# Fitting an antibody Fv to a strand-and-loop site on a lipocalin-like protein

The site posed a problem of mixed chemistry. Its strands exposed greasy side chains right beside charged ones, while its loops offered acids, amides and bare backbone. A binder had to cover the nonpolar surface without stranding the polar groups around it. The target was a lipocalin-like domain-containing protein from the bacterial candidate phyla, possibly a single domain of it. All structures and outcomes here were computed, not measured.

Target sequence: MSKTGDWQGTWTIDYLTWTGDRNQGVVILDDERCLSGSDALYRYSGRYTVRDRTLLCDGVEMTPANGCRVTPWGEEASACQVVLWGRRAGAAIEGMMINPGNPHLRFRMTRQTS

Starting Fv: VH: QVQLTESGPGLVAPSQSLSITCTVSGFSRKNPQDHWVRQPPGKGLEWLVVIGPSGKKDYNSALKSRLSISKDNSKSQVFLKMNSLQTDDTAMYYCARLSVLEYWGQGTTLTVSS VL: DIELTQSPATLSVTPGDSVSLSCRASQSLDILLHWYQQKSHESPRLLIKYAFLLYSGIPSRFSGSGSGTDFTLSINSVETEDFGMYFCQQTYSTPYTFGGGTKLEIK

Backbone model:
Amino acid sequence: MSKTGDWQGTWTIDYLTWTGDRNQGVVILDDERCLSGSDALYRYSGRYTVRDRTLLCDGVEMTPANGCRVTPWGEEASACQVVLWGRRAGAAIEGMMINPGNPHLRFRMTRQTS
Amino acid sequence: QVQLTESGPGLVAPSQSLSITCTVSGFSRKNPQDHWVRQPPGKGLEWLVVIGPSGKKDYNSALKSRLSISKDNSKSQVFLKMNSLQTDDTAMYYCARLSVLEYWGQGTTLTVSS
Amino acid sequence: DIELTQSPATLSVTPGDSVSLSCRASQSLDILLHWYQQKSHESPRLLIKYAFLLYSGIPSRFSGSGSGTDFTLSINSVETEDFGMYFCQQTYSTPYTFGGGTKLEIK
Repeated sequence: MSKTGDWQGTWTIDYLTWTGDRNQGVVILDDERCLSGSDALYRYSGRYTVRDRTLLCDGVEMTPANGCRVTPWGEEASACQVVLWGRRAGAAIEGMMINPGNPHLRFRMTRQTS
Repeated sequence: QVQLTESGPGLVAPSQSLSITCTVSGFSRKNPQDHWVRQPPGKGLEWLVVIGPSGKKDYNSALKSRLSISKDNSKSQVFLKMNSLQTDDTAMYYCARLSVLEYWGQGTTLTVSS
Repeated sequence: DIELTQSPATLSVTPGDSVSLSCRASQSLDILLHWYQQKSHESPRLLIKYAFLLYSGIPSRFSGSGSGTDFTLSINSVETEDFGMYFCQQTYSTPYTFGGGTKLEIK
């Protein structure tokens, strides 16, 4: 079982939607391998796995919030499932937000110090 | 228990059209992706098409001109149509569900023969 | 289209042997490579998703590794129920192509 202690905590997430709009939010990786978070348009929930320097979040549910009615790809839906896959270097993780049939969206997570 | 069941015509003549239905039961996850995959006798697997929760579609480019996918969420059904059938379209046709093909039907055989 | 090349085409082994099956991609897939098993007259079943994540209910003797273009499915101590076809599939971009398969057969 991989140790998650170096990964646990609060992260800022940044990504561009399909229209090029920048979204910034917060992601929490907890000690039970759960991912949660939100930005201005979506709530996130799911689980995470770490192996070596790779973060994998299979089946993260993104739920539109605050009047949003579309996925980050502009599709009408009450929620969508995404895969987050990224590589860590120090306090940053860079990778892709993946939804089948849609273009990959790049994301960056940055560890918050508190 | 999740079940996917394909139903189709079995035997068709060349130049005719295929129409097959996948019926899904026991599934509780919202907004799944649905795929069609075929397998000629004794050969490998060929991915055909995906339809997402909003109805967005993406096709195997080699077959795009002959394929059509649609769905009826109220009946939990997914439909595949293929026009201008030829003998090399003879195969087992499977429906499968989610972004990774986690659930597969039992398949339905199509034979294209004069 | 992304081409997946599986090798060897056929692997003949005795139960108890440990084996590795290869899948090579024509371009980087990151980790978006999945492994399926198909026994005679059955539908495929998912074994491993995202190169290394063992699917629920699959025996721990199965494991996956690799990223980018080179991927391996390993079976530690093959059992008689493991004989059949093995396919890799990518979901990096459509069409979501499969490899040509490796047949695992009894020696």

Numbering runs sequentially along each chain, not by an antibody scheme. Binder residues carry the label VH or VL, and unlabelled residues belong to the target.

In the starting model, VL lay against the strand residues Leu56, Asp58, Val83, Trp85 and Ile98, while VH reached Glu75, Ala79 and the loop around Pro100. Each candidate was built from the incumbent, the best design up to that point, and compared with it.

## VH and the loop around Pro100

The first candidate carried VH G52R, in CDR-H2, and was predicted to bind tighter than the starting design. VH Gly52 had made no steady contact, whereas the arginine lay against Gly101. Its long side chain probably filled unused space, enough to outweigh the loss of a hydrogen bond from VL Tyr96 to the Gly101 backbone. This became the incumbent.

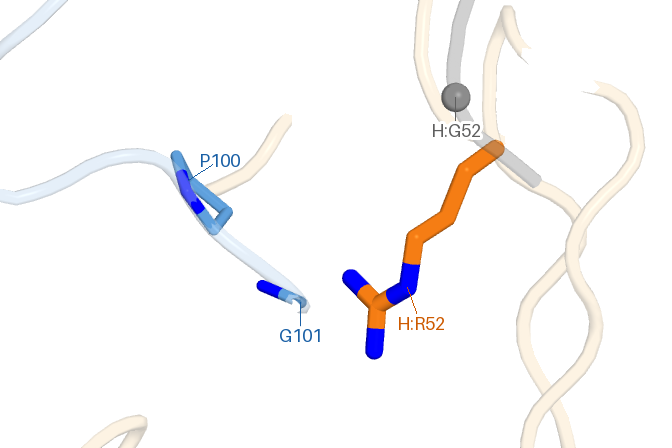
VH G52R near Pro100 and Gly101, with the old side chain in gray, the new one in orange and target residues in blue. Dashes in these pictures mark polar contacts in a single prediction; the discussion ignores those that don't recur across predictions.

Relative to the incumbent, VH Q33V, K56G and L98R together made the predicted interaction much stronger. In CDR-H1, VH Gln33 had only grazed Pro100, but valine settled against its ring, as VH Val50 now did too. In CDR-H2, VH Lys56 gave up a salt bridge with Glu75 and a hydrogen bond to the Gly101 backbone, and VH Arg52 took over the salt bridge while also contacting Asn102. VH Arg98, in CDR-H3, just brushed Gly59 and Gln81, where leucine had made no steady contact.

Some contacts were lost: VL Phe52 left Thr54 and Leu56, and the VL Gly64 backbone lost a hydrogen bond to Arg51. Better nonpolar cover of Pro100 and a well-placed arginine plausibly outweighed this, though no single replacement could be credited. All three were carried forward.

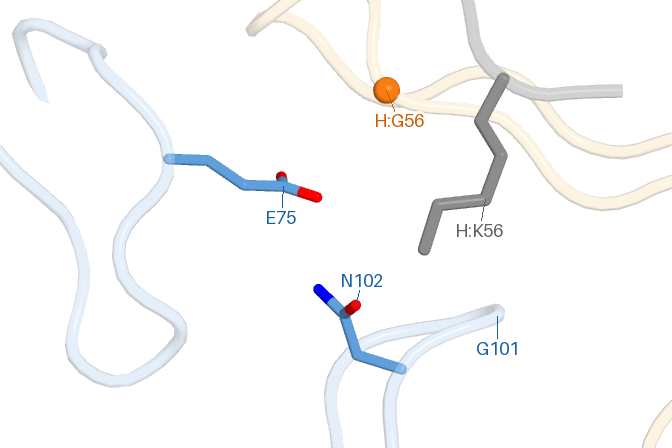
VH K56G with Glu75, Gly101 and Asn102.

## CDR-L2, CDR-L3 and CDR-H2 across the site

With VL Y50R and T94I, the binder's modelled hold on the target loosened sharply. VL Tyr50, in CDR-L2, had covered Leu56, Asp58 and Val83 and hydrogen-bonded to Asp58, while VL Thr94, in CDR-L3, had only skimmed Gly101. The candidate could not be placed reliably on the target, so its contacts were unknown. Arginine might pair with an aspartate, but it probably made a poor substitute for an aromatic ring over leucine and valine. Neither replacement was kept.

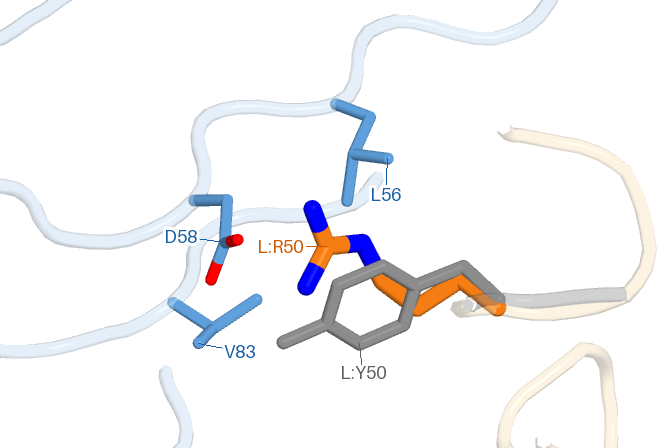
VL Y50R laid onto the incumbent's pose, with Leu56, Asp58 and Val83.

VH R52M with VL Y92L and Y96S left the Fv a far weaker binder in the prediction. In the incumbent, VH Arg52 paired with Glu75, hydrogen-bonded to the Pro100 backbone and touched Asn102. In CDR-L3, VL Tyr92 rested against His104 and bonded to it through its own backbone, and VL Tyr96 had regained its bond to Gly101. No dependable binding arrangement emerged. Removing a charge and both rings at once left the cause unresolved, and the incumbent stayed.

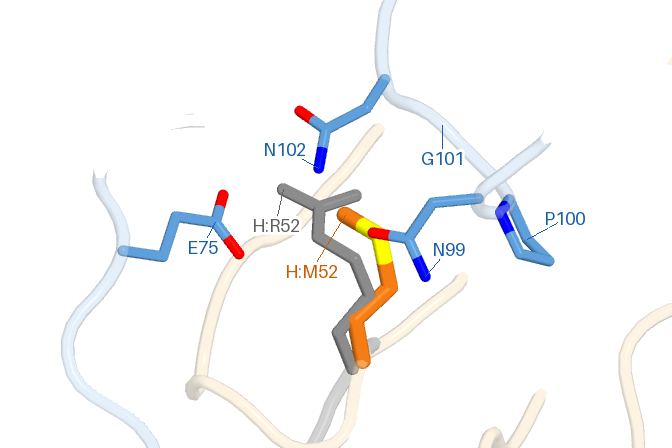
VH R52M laid onto the incumbent's pose, with Glu75 and the loop from Asn99 to Asn102.

The candidate with VH R52L, VH D58H and VL L29I was predicted to bind far more weakly than the incumbent. VH Leu52 touched Pro100 but could supply neither the salt bridge nor the hydrogen bond of arginine, and VH Val50 lost Pro100. VH His58, in CDR-H2, kept the aspartate's contact with Gly101 and added a bond to its backbone. VL position 29, in CDR-L1, made no steady contact either way. Gains elsewhere in VL, at Leu56, Arg51 and Arg87, did not compensate. The missing arginine was the likeliest cause, and the candidate was dropped.

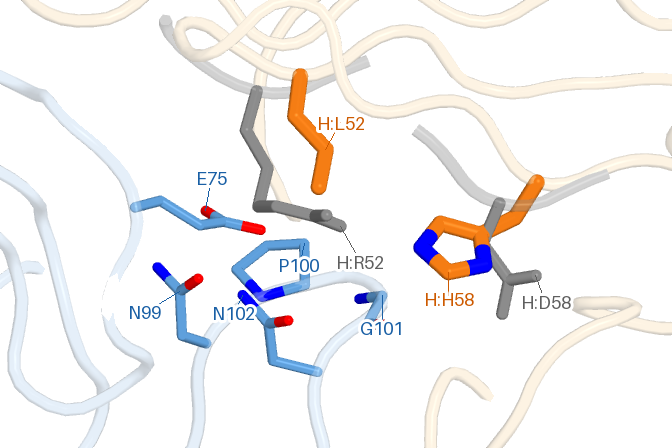
VH R52L and D58H with Glu75 and the loop from Asn99 to Asn102.

## The rim of the contact surface

Relative to the incumbent, VH S28T and S99A made the computed interaction weaker. VH position 28, in CDR-H1, had no steady contact before or after. In CDR-H3, VH Ser99 had lightly touched Val83 and Pro100, and alanine sat more firmly against Pro100. These contacts did not explain the decline, and both serines were retained.

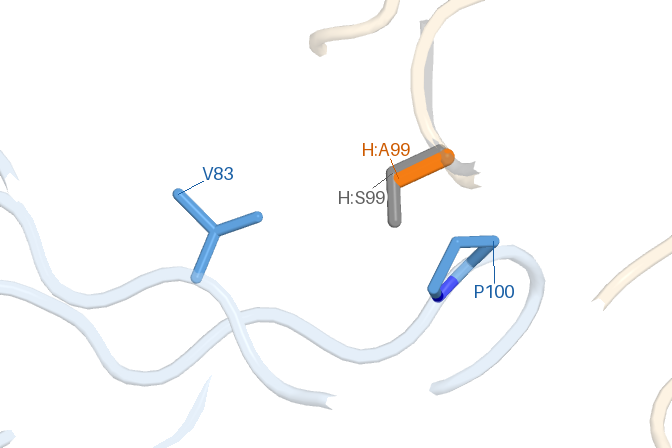
VH S99A with Val83 and Pro100.

With VL S93D, in CDR-L3, the predicted hold was essentially unchanged. Neither serine nor aspartate steadily engaged the target, so the added charge probably had nothing nearby to attract or repel. The incumbent stood.

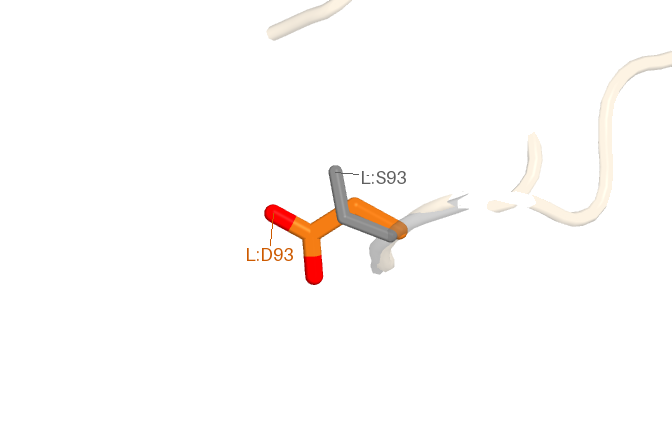
VL S93D, with no target residue close enough to be drawn.

VH P32N and D58Q left the Fv a stronger binder in the model. VH position 32, in CDR-H1, made no steady contact as proline or asparagine. VH Gln58 lay against Gly101 just as aspartate had, and VL Phe52 regained Leu56. A neutral amide may have suited the neighbouring backbone better than an acid, or losing the proline may have relaxed CDR-H1, but the contacts did not settle the matter. The pair passed into the new incumbent.

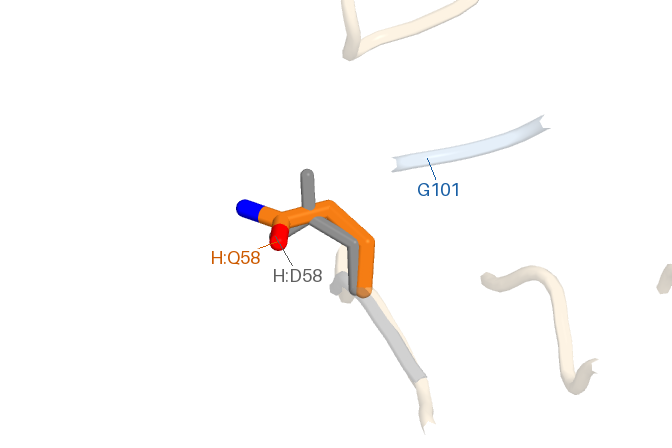
VH D58Q with Gly101.

## The strands around Trp85 and Asp58

The candidate with VH G56Y and VL D30S was predicted to bind far more weakly than the incumbent. VH Gly56 had sat at the fringe of Glu75, and VL Asp30, in CDR-L1, had leaned on Trp85. The modelling found no trustworthy placement for the candidate. Tyrosine might have crowded the pairing of VH Arg52 with Glu75, or serine might have covered Trp85 less well. Both were discarded.

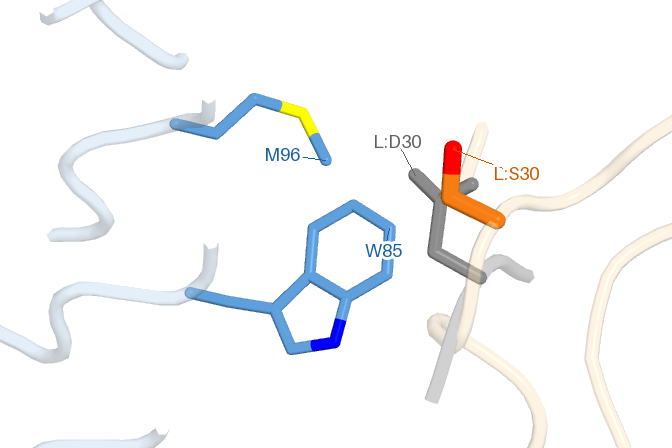
VL D30S with Trp85 and Met96.

Relative to the incumbent, VH V50T with VL K49Y and F52L made the predicted interaction much weaker. The Fv also shifted to a different pose. VH Val50, in CDR-H2, had contacted Pro100, but the more polar threonine found no steady partner. The framework residue VL Lys49 had formed a salt bridge with Asp58, whereas tyrosine ended up against Pro100. VL Phe52, in CDR-L2, had covered Arg51 and Leu56, while leucine merely brushed Trp85. Losing contacts on both strands and loop probably unseated the original pose, and none of the replacements was kept.

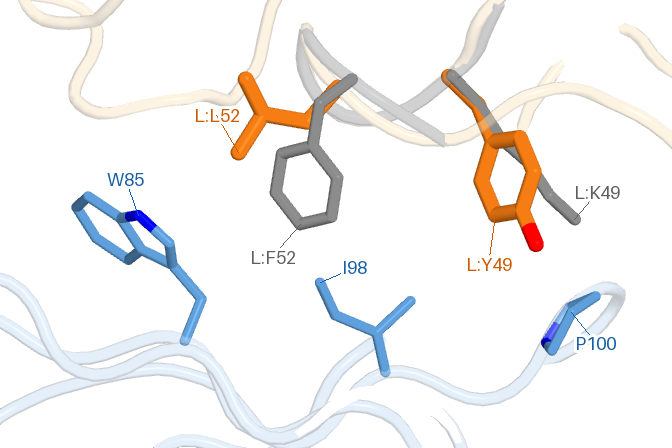
VL F52L and K49Y with Trp85, Ile98 and Pro100, the incumbent laid onto the new pose.

## The Glu75 loop and the Leu56 patch

With VH R52H alone, the modelled hold loosened greatly. Histidine kept the hydrogen bond to the Pro100 backbone and touched that residue, but lost the Glu75 salt bridge and the Asn102 contact. VH Val50 also left Pro100, and new contacts from VH Asn31 to Glu61 and VL Tyr96 to Pro100 did not make up the difference. Shorter and mostly uncharged, histidine apparently could not serve Glu75, which had depended on the arginine for a counter-charge since VH Lys56 was removed. The arginine stayed.

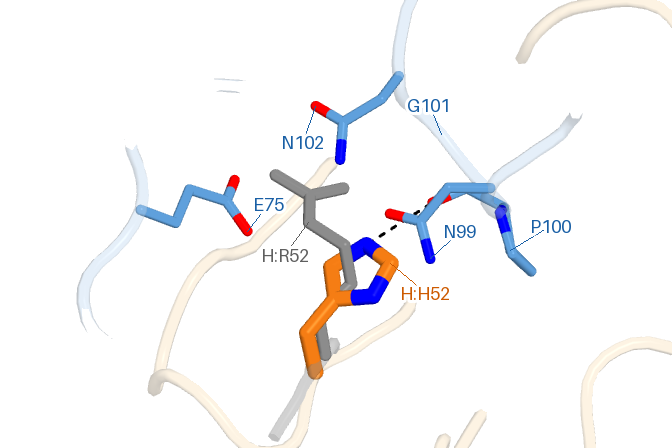
VH R52H with Glu75 and the loop from Asn99 to Asn102.

VH N31F, in CDR-H1, left the Fv an about equally good binder by prediction. Asparagine had hydrogen-bonded to Ser78 and touched Ala79, while phenylalanine lay against Ala79 and Glu61. Extra surface contact seemed to offset the lost bond, and the incumbent was retained.

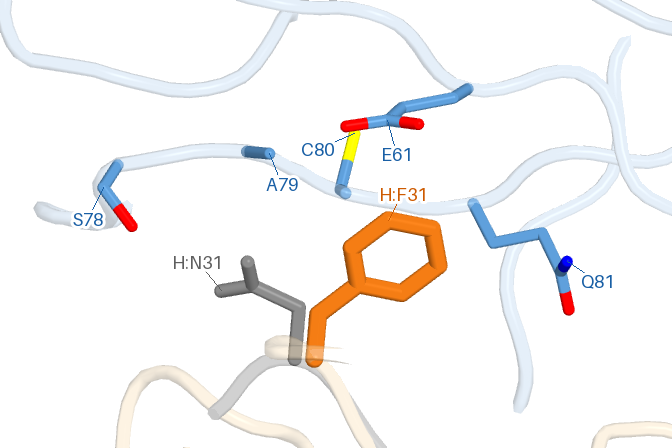
VH N31F with Glu61 and the stretch from Ser78 to Gln81.

The VL Y50D candidate was predicted to bind far more weakly than the incumbent. It yielded no credible bound structure. Aspartate removed the ring that covered Leu56 and Val83, and would have put a negative charge where the tyrosine hydrogen-bonded to Asp58. Together with the earlier arginine candidate, this suggested a need for a neutral aromatic donor, and tyrosine was kept.

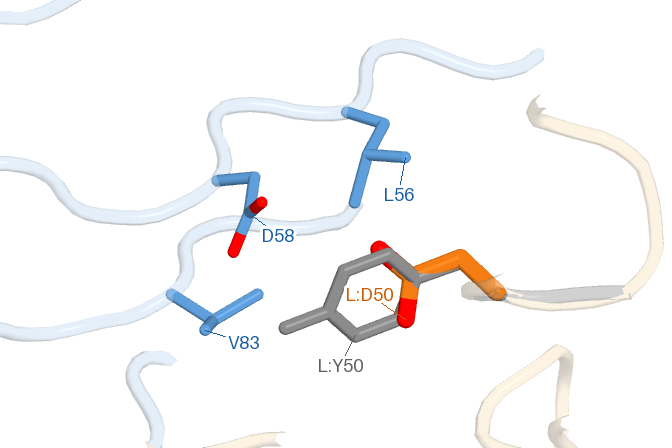
VL Y50D laid onto the incumbent's pose, with Leu56, Asp58 and Val83.

Relative to the incumbent, VL L53V, in CDR-L2, made the predicted interaction neither appreciably stronger nor weaker. Leucine had rested on Leu56, the shorter valine scarcely reached it, and VL Phe52 lost it too. This edge of the patch apparently tolerated thinner cover. The replacement was not adopted.

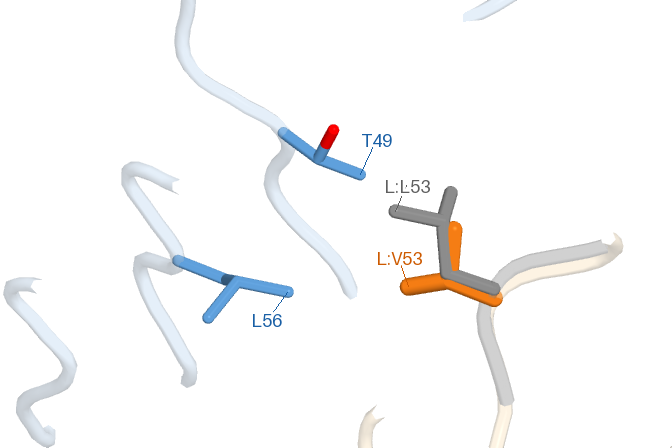
VL L53V with Thr49 and Leu56.

With VH N31D and R52S, the computed hold loosened severely. No reliable complex was obtained. Serine lacked the reach and charge to pair with Glu75 as VH Arg52 had, while aspartate added a charge where VH Asn31 had met Ser78 and Ala79. The histidine result made the lost arginine the likelier cause, though the aspartate was never tested alone. The incumbent remained.

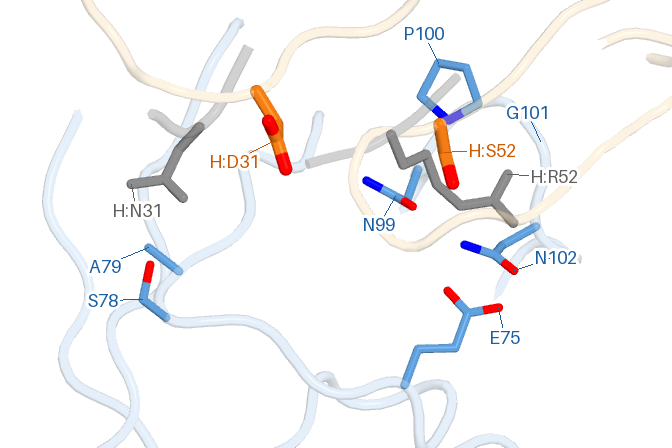
VH R52S and N31D with Glu75, Ser78, Ala79 and the loop from Asn99 to Asn102.

## What the site favored

The best design carried VH P32N, Q33V, G52R, K56G, D58Q and L98R, with VL unchanged. It was predicted to bind far more strongly than the start, through a confidently modelled interface.

Final Fv: VH: QVQLTESGPGLVAPSQSLSITCTVSGFSRKNNVDHWVRQPPGKGLEWLVVIRPSGGKQYNSALKSRLSISKDNSKSQVFLKMNSLQTDDTAMYYCARRSVLEYWGQGTTLTVSS VL: DIELTQSPATLSVTPGDSVSLSCRASQSLDILLHWYQQKSHESPRLLIKYAFLLYSGIPSRFSGSGSGTDFTLSINSVETEDFGMYFCQQTYSTPYTFGGGTKLEIK

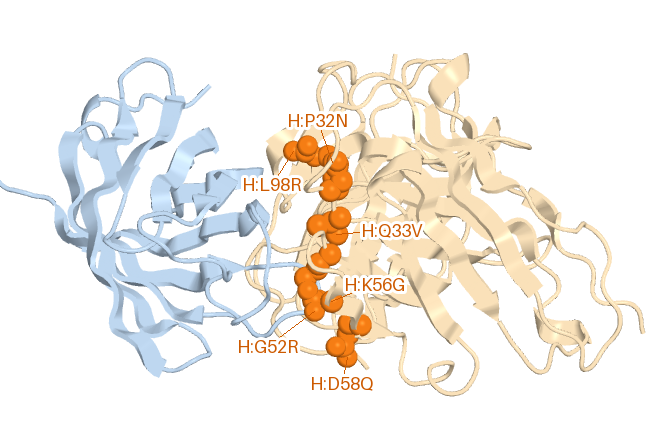
The whole final complex, with the target in pale blue, the binder in pale orange and side chains that differ from the start as orange spheres.

On the loops, the predictions favored a long, positive side chain at VH 52, where arginine linked Glu75 to the Pro100 backbone and Asn102. In the favored design, VH Ser54 also hydrogen-bonded to Glu75, valines at VH 33 and 50 covered Pro100, glycine occupied VH 56, and neutral VH Gln58 met Gly101. VL Tyr92 and Tyr96 engaged His104 and the Gly101 backbone.

On the strands, the predictions favored tyrosine at VL 50, whose ring covered nonpolar residues while its hydroxyl could satisfy Asp58. Around it, VL Lys49 supplied a counter-charge, VL Phe52 covered Arg51 and Leu56, and VL Asp30, Ile31 and Leu32 met Trp85 and Ile98, although none of these was tested singly. VH Glu102 remained close to the like-charged Asp58 and was never varied.

VH 31, VL 53 and VL 93 tolerated their single replacements. The predictions argued most clearly against charging VL 50 in place of its aromatic ring, and against short or neutral residues at VH 52 that left Glu75 without a positive partner.